How can a small protein grip a surface that is partly oily and partly polar? The target, a HAD family hydrolase from Holdemanella, offers hydrophobic side chains on its helices beside loops with exposed backbone and charged groups. Covering the former releases water favourably, while burying the latter without partners carries a cost.

Target sequence: MNKPEGIIFDCDGCLLDSEVVFLKTVVKYLKKYEIDTSLEELIFVIGKPMTVIAQEIIEKFSLNISIDQLIKEERELFSAQMNSSQLKPMPGLIDFLDRCKKEKIQLAIASSSLYEYVDNIVTQFGIKEYFQYIISGEQVLKGKPNPDIYYLAQSKLGIPKERLVVIEDSYNGIQAGKSAGIYTIAYKGSMIEQDTSNADCAVYSYEQIEW

Starting binder sequence: RLEEIIKELEELLELVKEKADDDSDDDEIILESLRELLKILRNHDEDEPFSPSIRAKIFFLFMKIAMSLKDPKYYLALMRIWQKLKQYWNEQDQ

The two are predicted to dock like this:
Amino acid sequence: MNKPEGIIFDCDGCLLDSEVVFLKTVVKYLKKYEIDTSLEELIFVIGKPMTVIAQEIIEKFSLNISIDQLIKEERELFSAQMNSSQLKPMPGLIDFLDRCKKEKIQLAIASSSLYEYVDNIVTQFGIKEYFQYIISGEQVLKGKPNPDIYYLAQSKLGIPKERLVVIEDSYNGIQAGKSAGIYTIAYKGSMIEQDTSNADCAVYSYEQIEW
Amino acid sequence: RLEEIIKELEELLELVKEKADDDSDDDEIILESLRELLKILRNHDEDEPFSPSIRAKIFFLFMKIAMSLKDPKYYLALMRIWQKLKQYWNEQDQ
């Protein structure tokens, strides 16, 4: 691919492997209901929206709570787990960000998560100063797979879509980038396997991203 | 190559064994999972693609280790090994 003028990163699955923390949180959450689980019993939660996951957990384990209550309680526990964990950025990420900076490539984050969540991560990693903009899910009406978040990121950067690149790990995120008309790289370096077939190309490490 | 992946897993296994607490359930899960991974990879015919069922088993073992590892250095090593293995079997699918 040609050298981009800007790169827009997803956060979860691209900057860090947060899905492992999410699975740990679900295990810990179910223990509050005296339910011991295994990874095999929780395979069904991988790659699904949180509302679907909540409904399936309530049904599978016969919980006497609402979907909204489960989502709220799980979210609070997930935030605590993220704050107490010694998280590391994806291997090679910081070197890649340094390369982008040296080559004067503009950087932004476009994440379905809350701004505070993304801000805490990039602050903890010492990488906040690399990014011109952090675009969060609360800033758009329609979330991924709709392109809205990538349209907003493009608007903030002021760079034509033909000179932008999106780095995404998920089916919905890749759809969002492609629907925005932006060249979309699938990052497959996280622990979770996802359907990345709609991406323009795929990489397993940041060192493999070349122009 | 698969041989490089096996070597890296062997190195990770030895590092975990050196620090393992015999009374730690997490360390036992890590060691058992690493040994099972090595058994699968050492017995694999390099001329054959990994079957979908074996890929699922490998994924579950990596996830068990990832969920149990606390040392960030070993976690990053595990991520690198997983990245190489995913690339390896995608190249075989060609």

The 94-residue minibinder meets this site with helices 3 and 4, and each trial mutates the best design so far. All structures and binding effects here are computed, not measured.

## Trial 1: L76→N

Problem: Predict the outcome of L76→N, in helix 4, on complex formation.

Solution: Complex formation is predicted to be favoured. Leucine rests against target P91, whereas asparagine only grazes P89 and P91. A polar group may suit this exposed edge, though the contacts do not explain the gain. The mutation is carried forward.

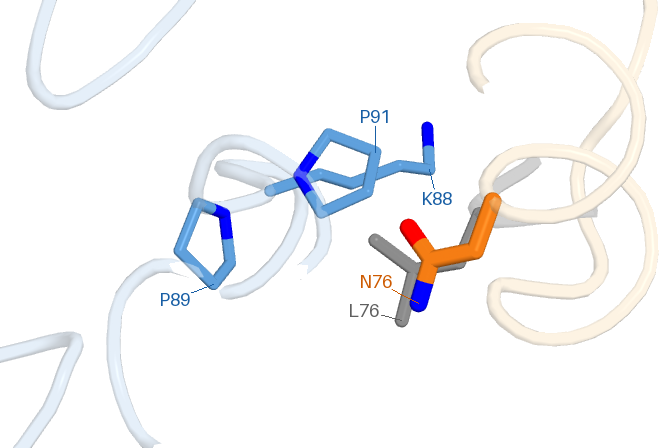
L76→N near target K88, P89 and P91, with the old side chain gray, the new one orange and target residues blue. The close-ups each come from a single predicted structure, whose polar contacts are dashed; a bond that most other predictions lack is treated as absent in the text.

## Trial 2: F62→Y and N90→R

Problem: How do F62→Y in helix 3 and N90→R in helix 4 affect recognition of the target?

Solution: Predicted recognition suffers. Tyrosine makes fuller contact with target M191, but arginine loses asparagine's hydrogen bond to target Y204. That loss may matter, though the pair cannot separate the effects. Neither is kept.

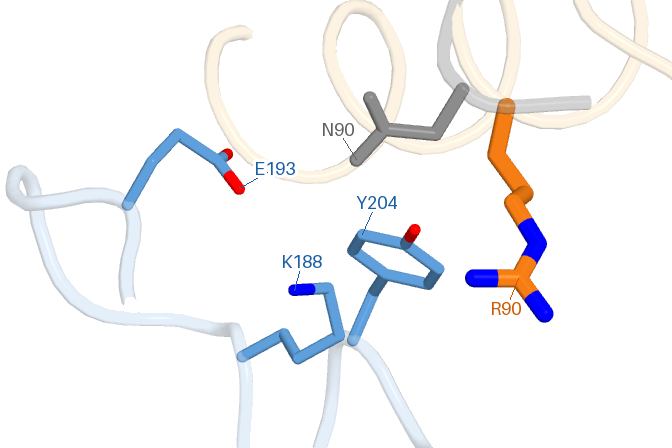
N90→R beside target K188, E193 and Y204.

## Trial 3: M67→D and P72→Y

Problem: Tell me if M67→D in helix 3, with P72→Y in helix 4, compromises binding.

Solution: No, predicted binding is intact. Aspartate trades packing against target L23, K24 and L39 for a salt bridge to K24. Tyrosine settles against target K88 and P89, while binder K64 loses its target contacts. Gains and losses may cancel, and neither mutation is kept.

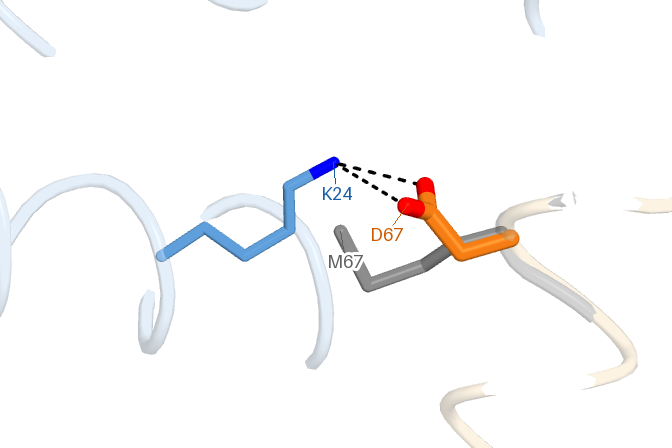
M67→D near target K24, with the old binder laid onto the new pose.

## Trial 4: R80→P

Problem: What does R80→P, in helix 4, do to complex formation?

Solution: Complex formation is predicted to be disfavoured. Proline still touches target P91 but loses the salt bridge to E207. Lacking a backbone NH, it may also strain the helix. R80 stays.

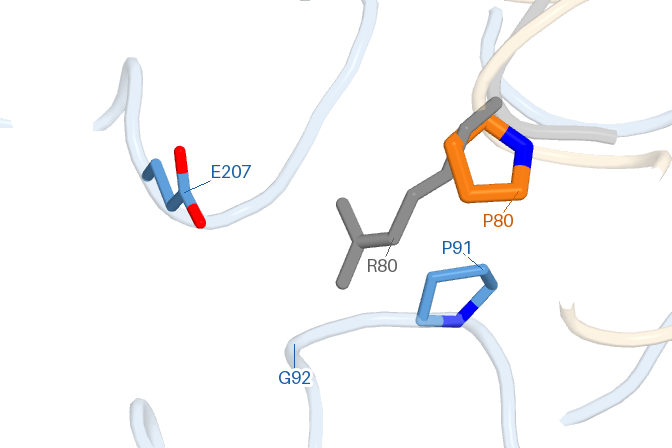
R80→P beside target P91, G92 and E207.

## Trial 5: N90→K

Problem: Help me understand how N90→K alone affects recognition.

Solution: Recognition is expected to suffer. Like arginine, lysine lies against target Y204 without the hydrogen bond, suggesting that a long, positive side chain fits poorly here. Contacts also shift elsewhere, with binder F59 leaving target I46 and M191. N90 stays.

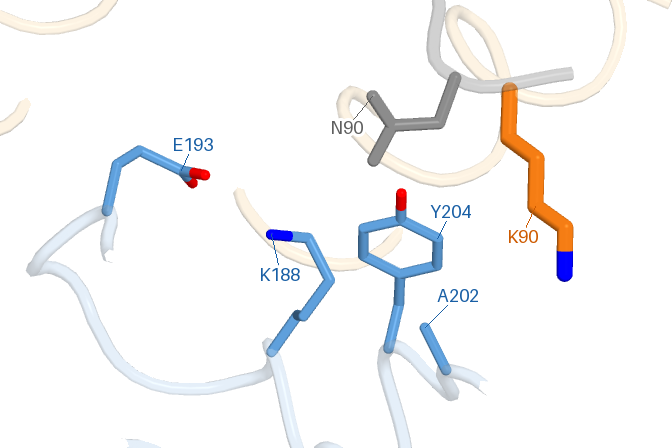
N90→K beside target K188, E193 and Y204.

## Trial 6: F60→Y

Problem: Does F60→Y, in helix 3, compromise binding?

Solution: No, binding is predicted to hold. Tyrosine keeps contact with target L39 and E40 and hydrogen-bonds to E40, but leaves I43. Binder K64 loses its salt bridge to E40, so one polar link seems to replace another. The mutation is dropped.

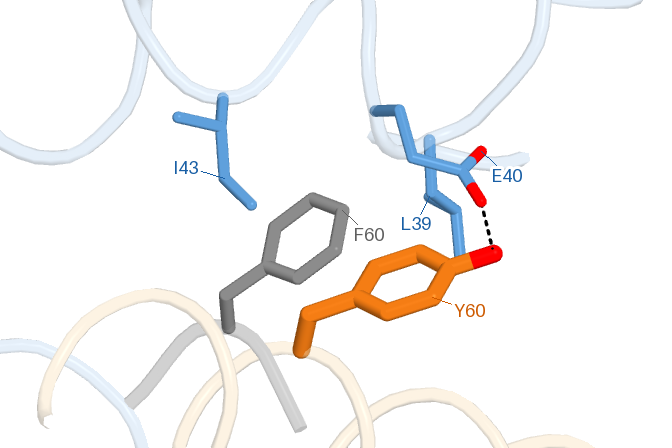
F60→Y beside target L39, E40 and I43.

## Trial 7: M63→F and N90→D

Problem: Predict the outcome of M63→F, in helix 3, together with N90→D.

Solution: The pair is predicted to leave complex formation unaffected. Phenylalanine keeps methionine's hydrophobic partners and adds target I46. Aspartate preserves the hydrogen bond to target Y204 and pairs with K188, but nearby E193 may repel it. Neither is kept.

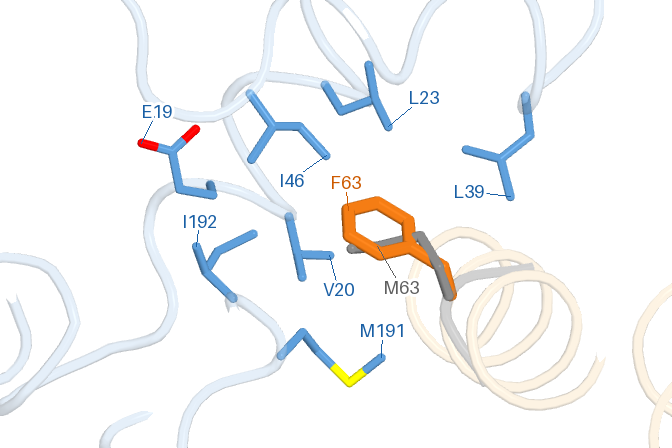
M63→F among target V20, L23, L39, I46 and M191.

## Trial 8: Q83→L

Problem: How does Q83→L, in helix 4, change recognition?

Solution: Predicted recognition suffers greatly. Glutamine hydrogen-bonds to target Y187 and the G189 backbone, which leucine's hydrocarbon side chain cannot do. The mutant cannot be reliably placed on the target, so its contacts are unknown. Q83 stays.

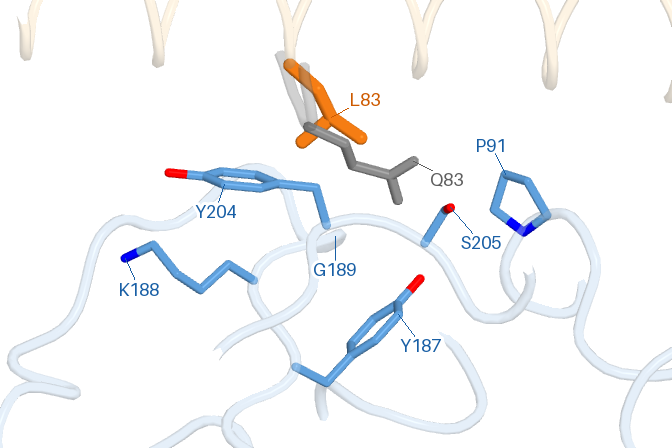
Q83→L near target Y187, G189 and Y204.

## Trial 9: L69→M

Problem: Tell me if L69→M, in a binder loop, compromises binding.

Solution: No, modelled binding is intact. Both side chains merely brush target K88, so the swap probably has little to act on. L69 stays.

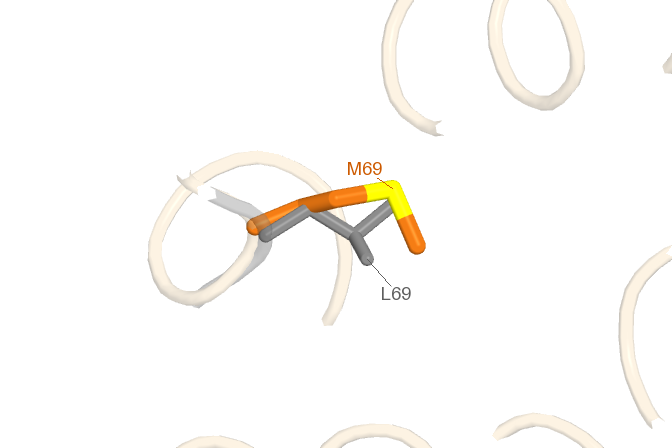
L69→M, with no target residue close enough to be drawn.

## Trial 10: F60→L and K70→D

Problem: What do F60→L and the loop mutation K70→D do to complex formation?

Solution: Complex formation is predicted to be favoured. Leucine covers target L39, E40 and I43, as phenylalanine does. Lysine at 70 skims target K88, and aspartate skims both K24 and K88. Reversing the charge near these lysines may help, but neither mutation can be credited alone. Both are carried forward.

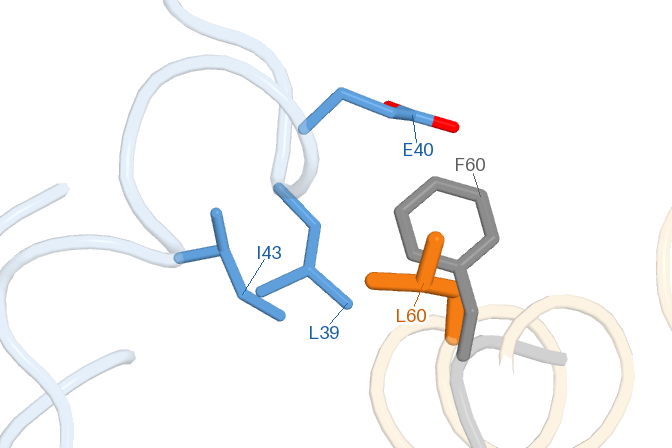
F60→L beside target L39, E40 and I43.

## Trial 11: E4→Q and P52→N

Problem: Could you explain how E4→Q in helix 1 and P52→N in helix 3 affect recognition?

Solution: Predicted recognition looks essentially the same. Neither position makes lasting contact with the target, before or after, which probably explains why. Neither mutation is kept.

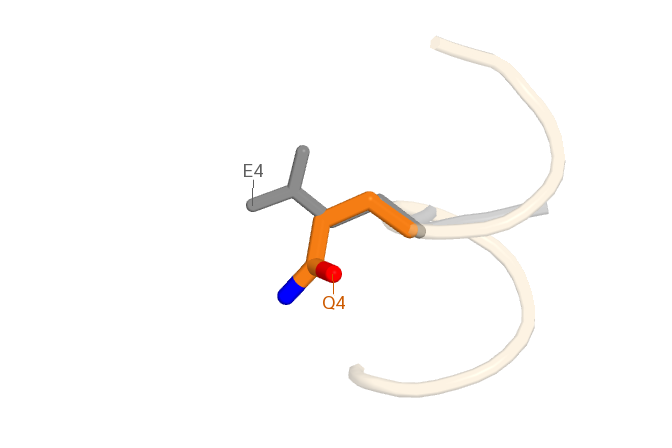
E4→Q, with no target residue close enough to be drawn.

## Trial 12: W82→F

Problem: Does W82→F, in helix 4, compromise binding?

Solution: No, binding is expected to hold. Phenylalanine loses tryptophan's hydrogen bonds to the backbone of target S190 and M191 but still lies against M191. Aromatic packing seems to matter more than those bonds. W82 stays.

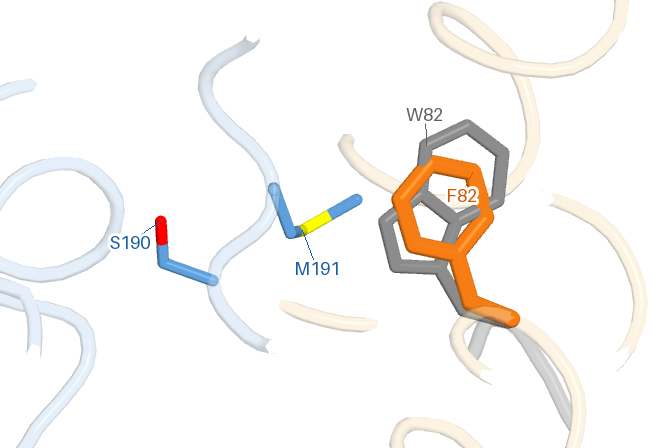
W82→F beside target S190 and M191.

## Trial 13: Q83→V

Problem: Predict the outcome of Q83→V on complex formation.

Solution: Complex formation is predicted to be strongly disfavoured. Valine touches target G189 and Y204 but loses the hydrogen bonds to their backbone and to Y187. Binder Q87 also loses its bond to target Q208. As with leucine, polar groups are probably covered without a partner. Q83 stays.

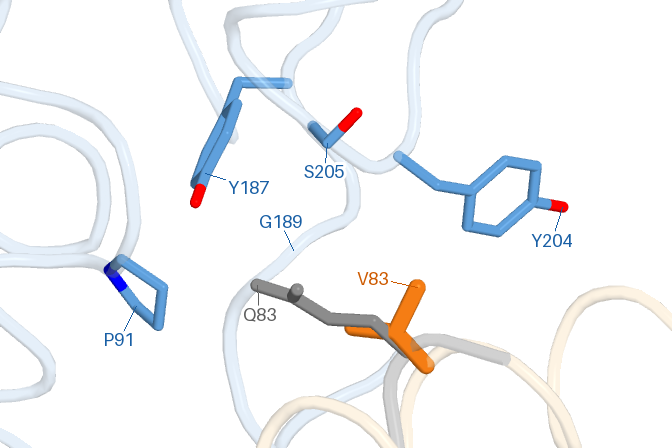
Q83→V among target Y187, G189 and Y204.

## Trial 14: W82→Y and Q83→E

Problem: How do W82→Y and Q83→E together affect recognition?

Solution: Predicted recognition suffers. Tyrosine still packs against target M191, and glutamate against G189 and Y204, but both positions lose their hydrogen bonds. Binder K86 also loses its salt bridge to target E193. Since phenylalanine is tolerated at 82, glutamate is the likelier cause: it has glutamine's shape but cannot donate hydrogen bonds. Neither is kept.

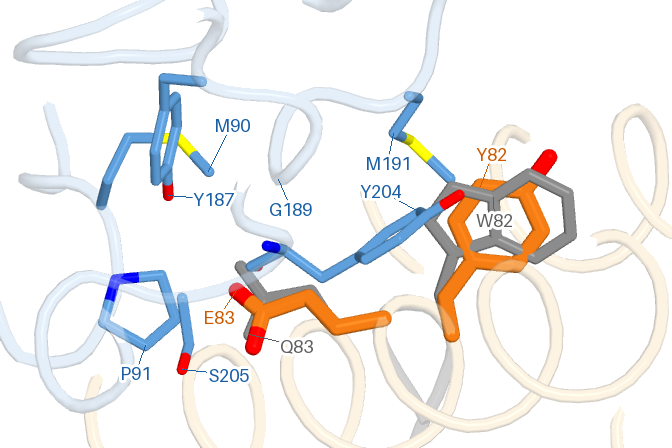
W82→Y and Q83→E near target Y187, G189, M191 and Y204.

## Trial 15: P72→L and M79→R

Problem: Tell me if P72→L and M79→R, both in helix 4, compromise binding.

Solution: Yes, predicted binding is severely compromised. Leucine gains contact with target K88. Arginine keeps methionine's contacts with target P91 and M191, leaves S190 and forms a salt bridge to D17. Meanwhile, binder F59 leaves target M191 and binder M63 leaves L23. A charge in this hydrophobic spot may unsettle the interface, though its effect is not isolated. Both are dropped.

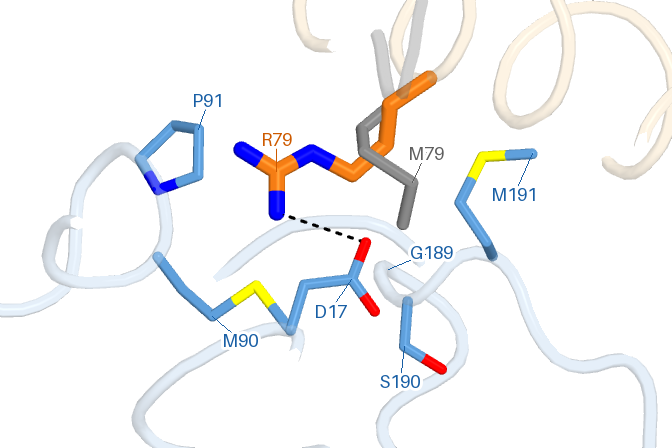
M79→R among target D17, P91, S190 and M191.

## Trial 16: R80→Y

Problem: What does R80→Y do to complex formation?

Solution: It is predicted to leave complex formation unaffected. Tyrosine stays against target P91 and replaces the salt bridge with hydrogen bonds to E207 and the G92 backbone, apparently an even trade. R80 stays.

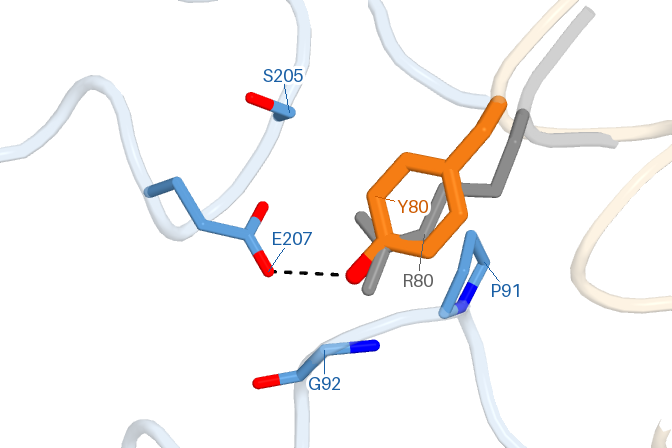
R80→Y beside target P91, G92 and E207.

## Trial 17: R80→L

Problem: Help me understand the effect of R80→L on recognition.

Solution: Recognition is expected to suffer. Leucine, like proline, touches target P91 but offers E207 nothing. Since leucine suits helices, the missing polar link is the likelier shared cause. R80 stays.

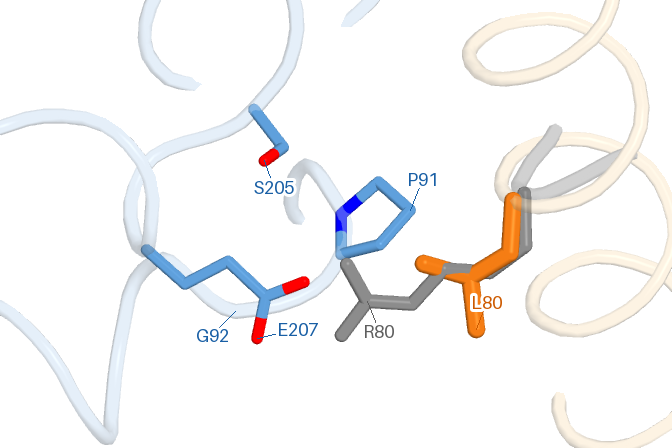
R80→L beside target P91, G92 and E207.

## Trial 18: K86→H

Problem: Does K86→H, in helix 4, compromise binding?

Solution: No, predicted binding is intact. Histidine loses the hydrogen bond to the target's S190 backbone, keeps the one to the K188 backbone, and swaps the E193 salt bridge for a hydrogen bond. A neutral polar contact appears to suffice. K86 stays.

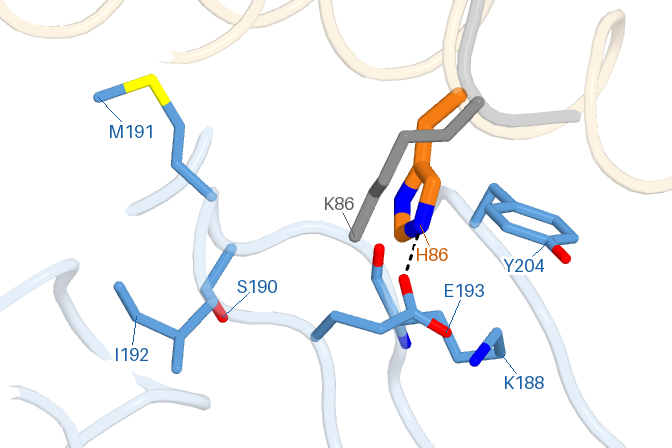
K86→H among target K188, S190, E193 and Y204.

## The resulting design

The best design overall comes from trial 10 and carries F60→L, K70→D and L76→N. It is predicted to bind far better than the start, with a confidently modelled interface.

Final binder sequence: RLEEIIKELEELLELVKEKADDDSDDDEIILESLRELLKILRNHDEDEPFSPSIRAKIFLLFMKIAMSLDDPKYYNALMRIWQKLKQYWNEQDQ

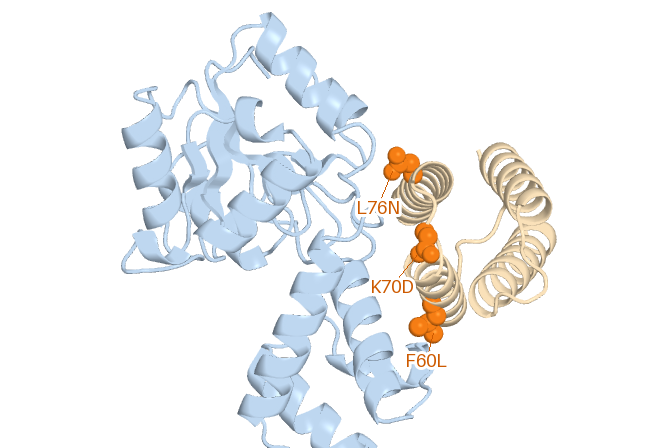
The final complex, with the target pale blue, the binder pale orange and side chains that differ from the start as orange spheres.

## What this target wants

On helix 3, the predictions favour hydrophobic side chains at binder positions 59, 60 and 63, covering target V20, L23, L39, I43, I46 and M191. On helix 4, they favour methionine at 79 and an aromatic ring at 82, both against target M191.

Among the polar contacts, binder Q83 appears the most demanding, bonding to target Y187 and nearby backbone. Position 80 does best with a partner for target E207 (arginine or tyrosine), 86 with one for E193 (lysine or histidine), and 90 with a short side chain that hydrogen-bonds to Y204. At the margins, the predictions favour asparagine at 76, and aspartate at 70 alongside leucine at 60.

They argue against nonpolar side chains at 80 or 83, long positive ones at 90 and, less certainly, glutamate at 83 or arginine at 79.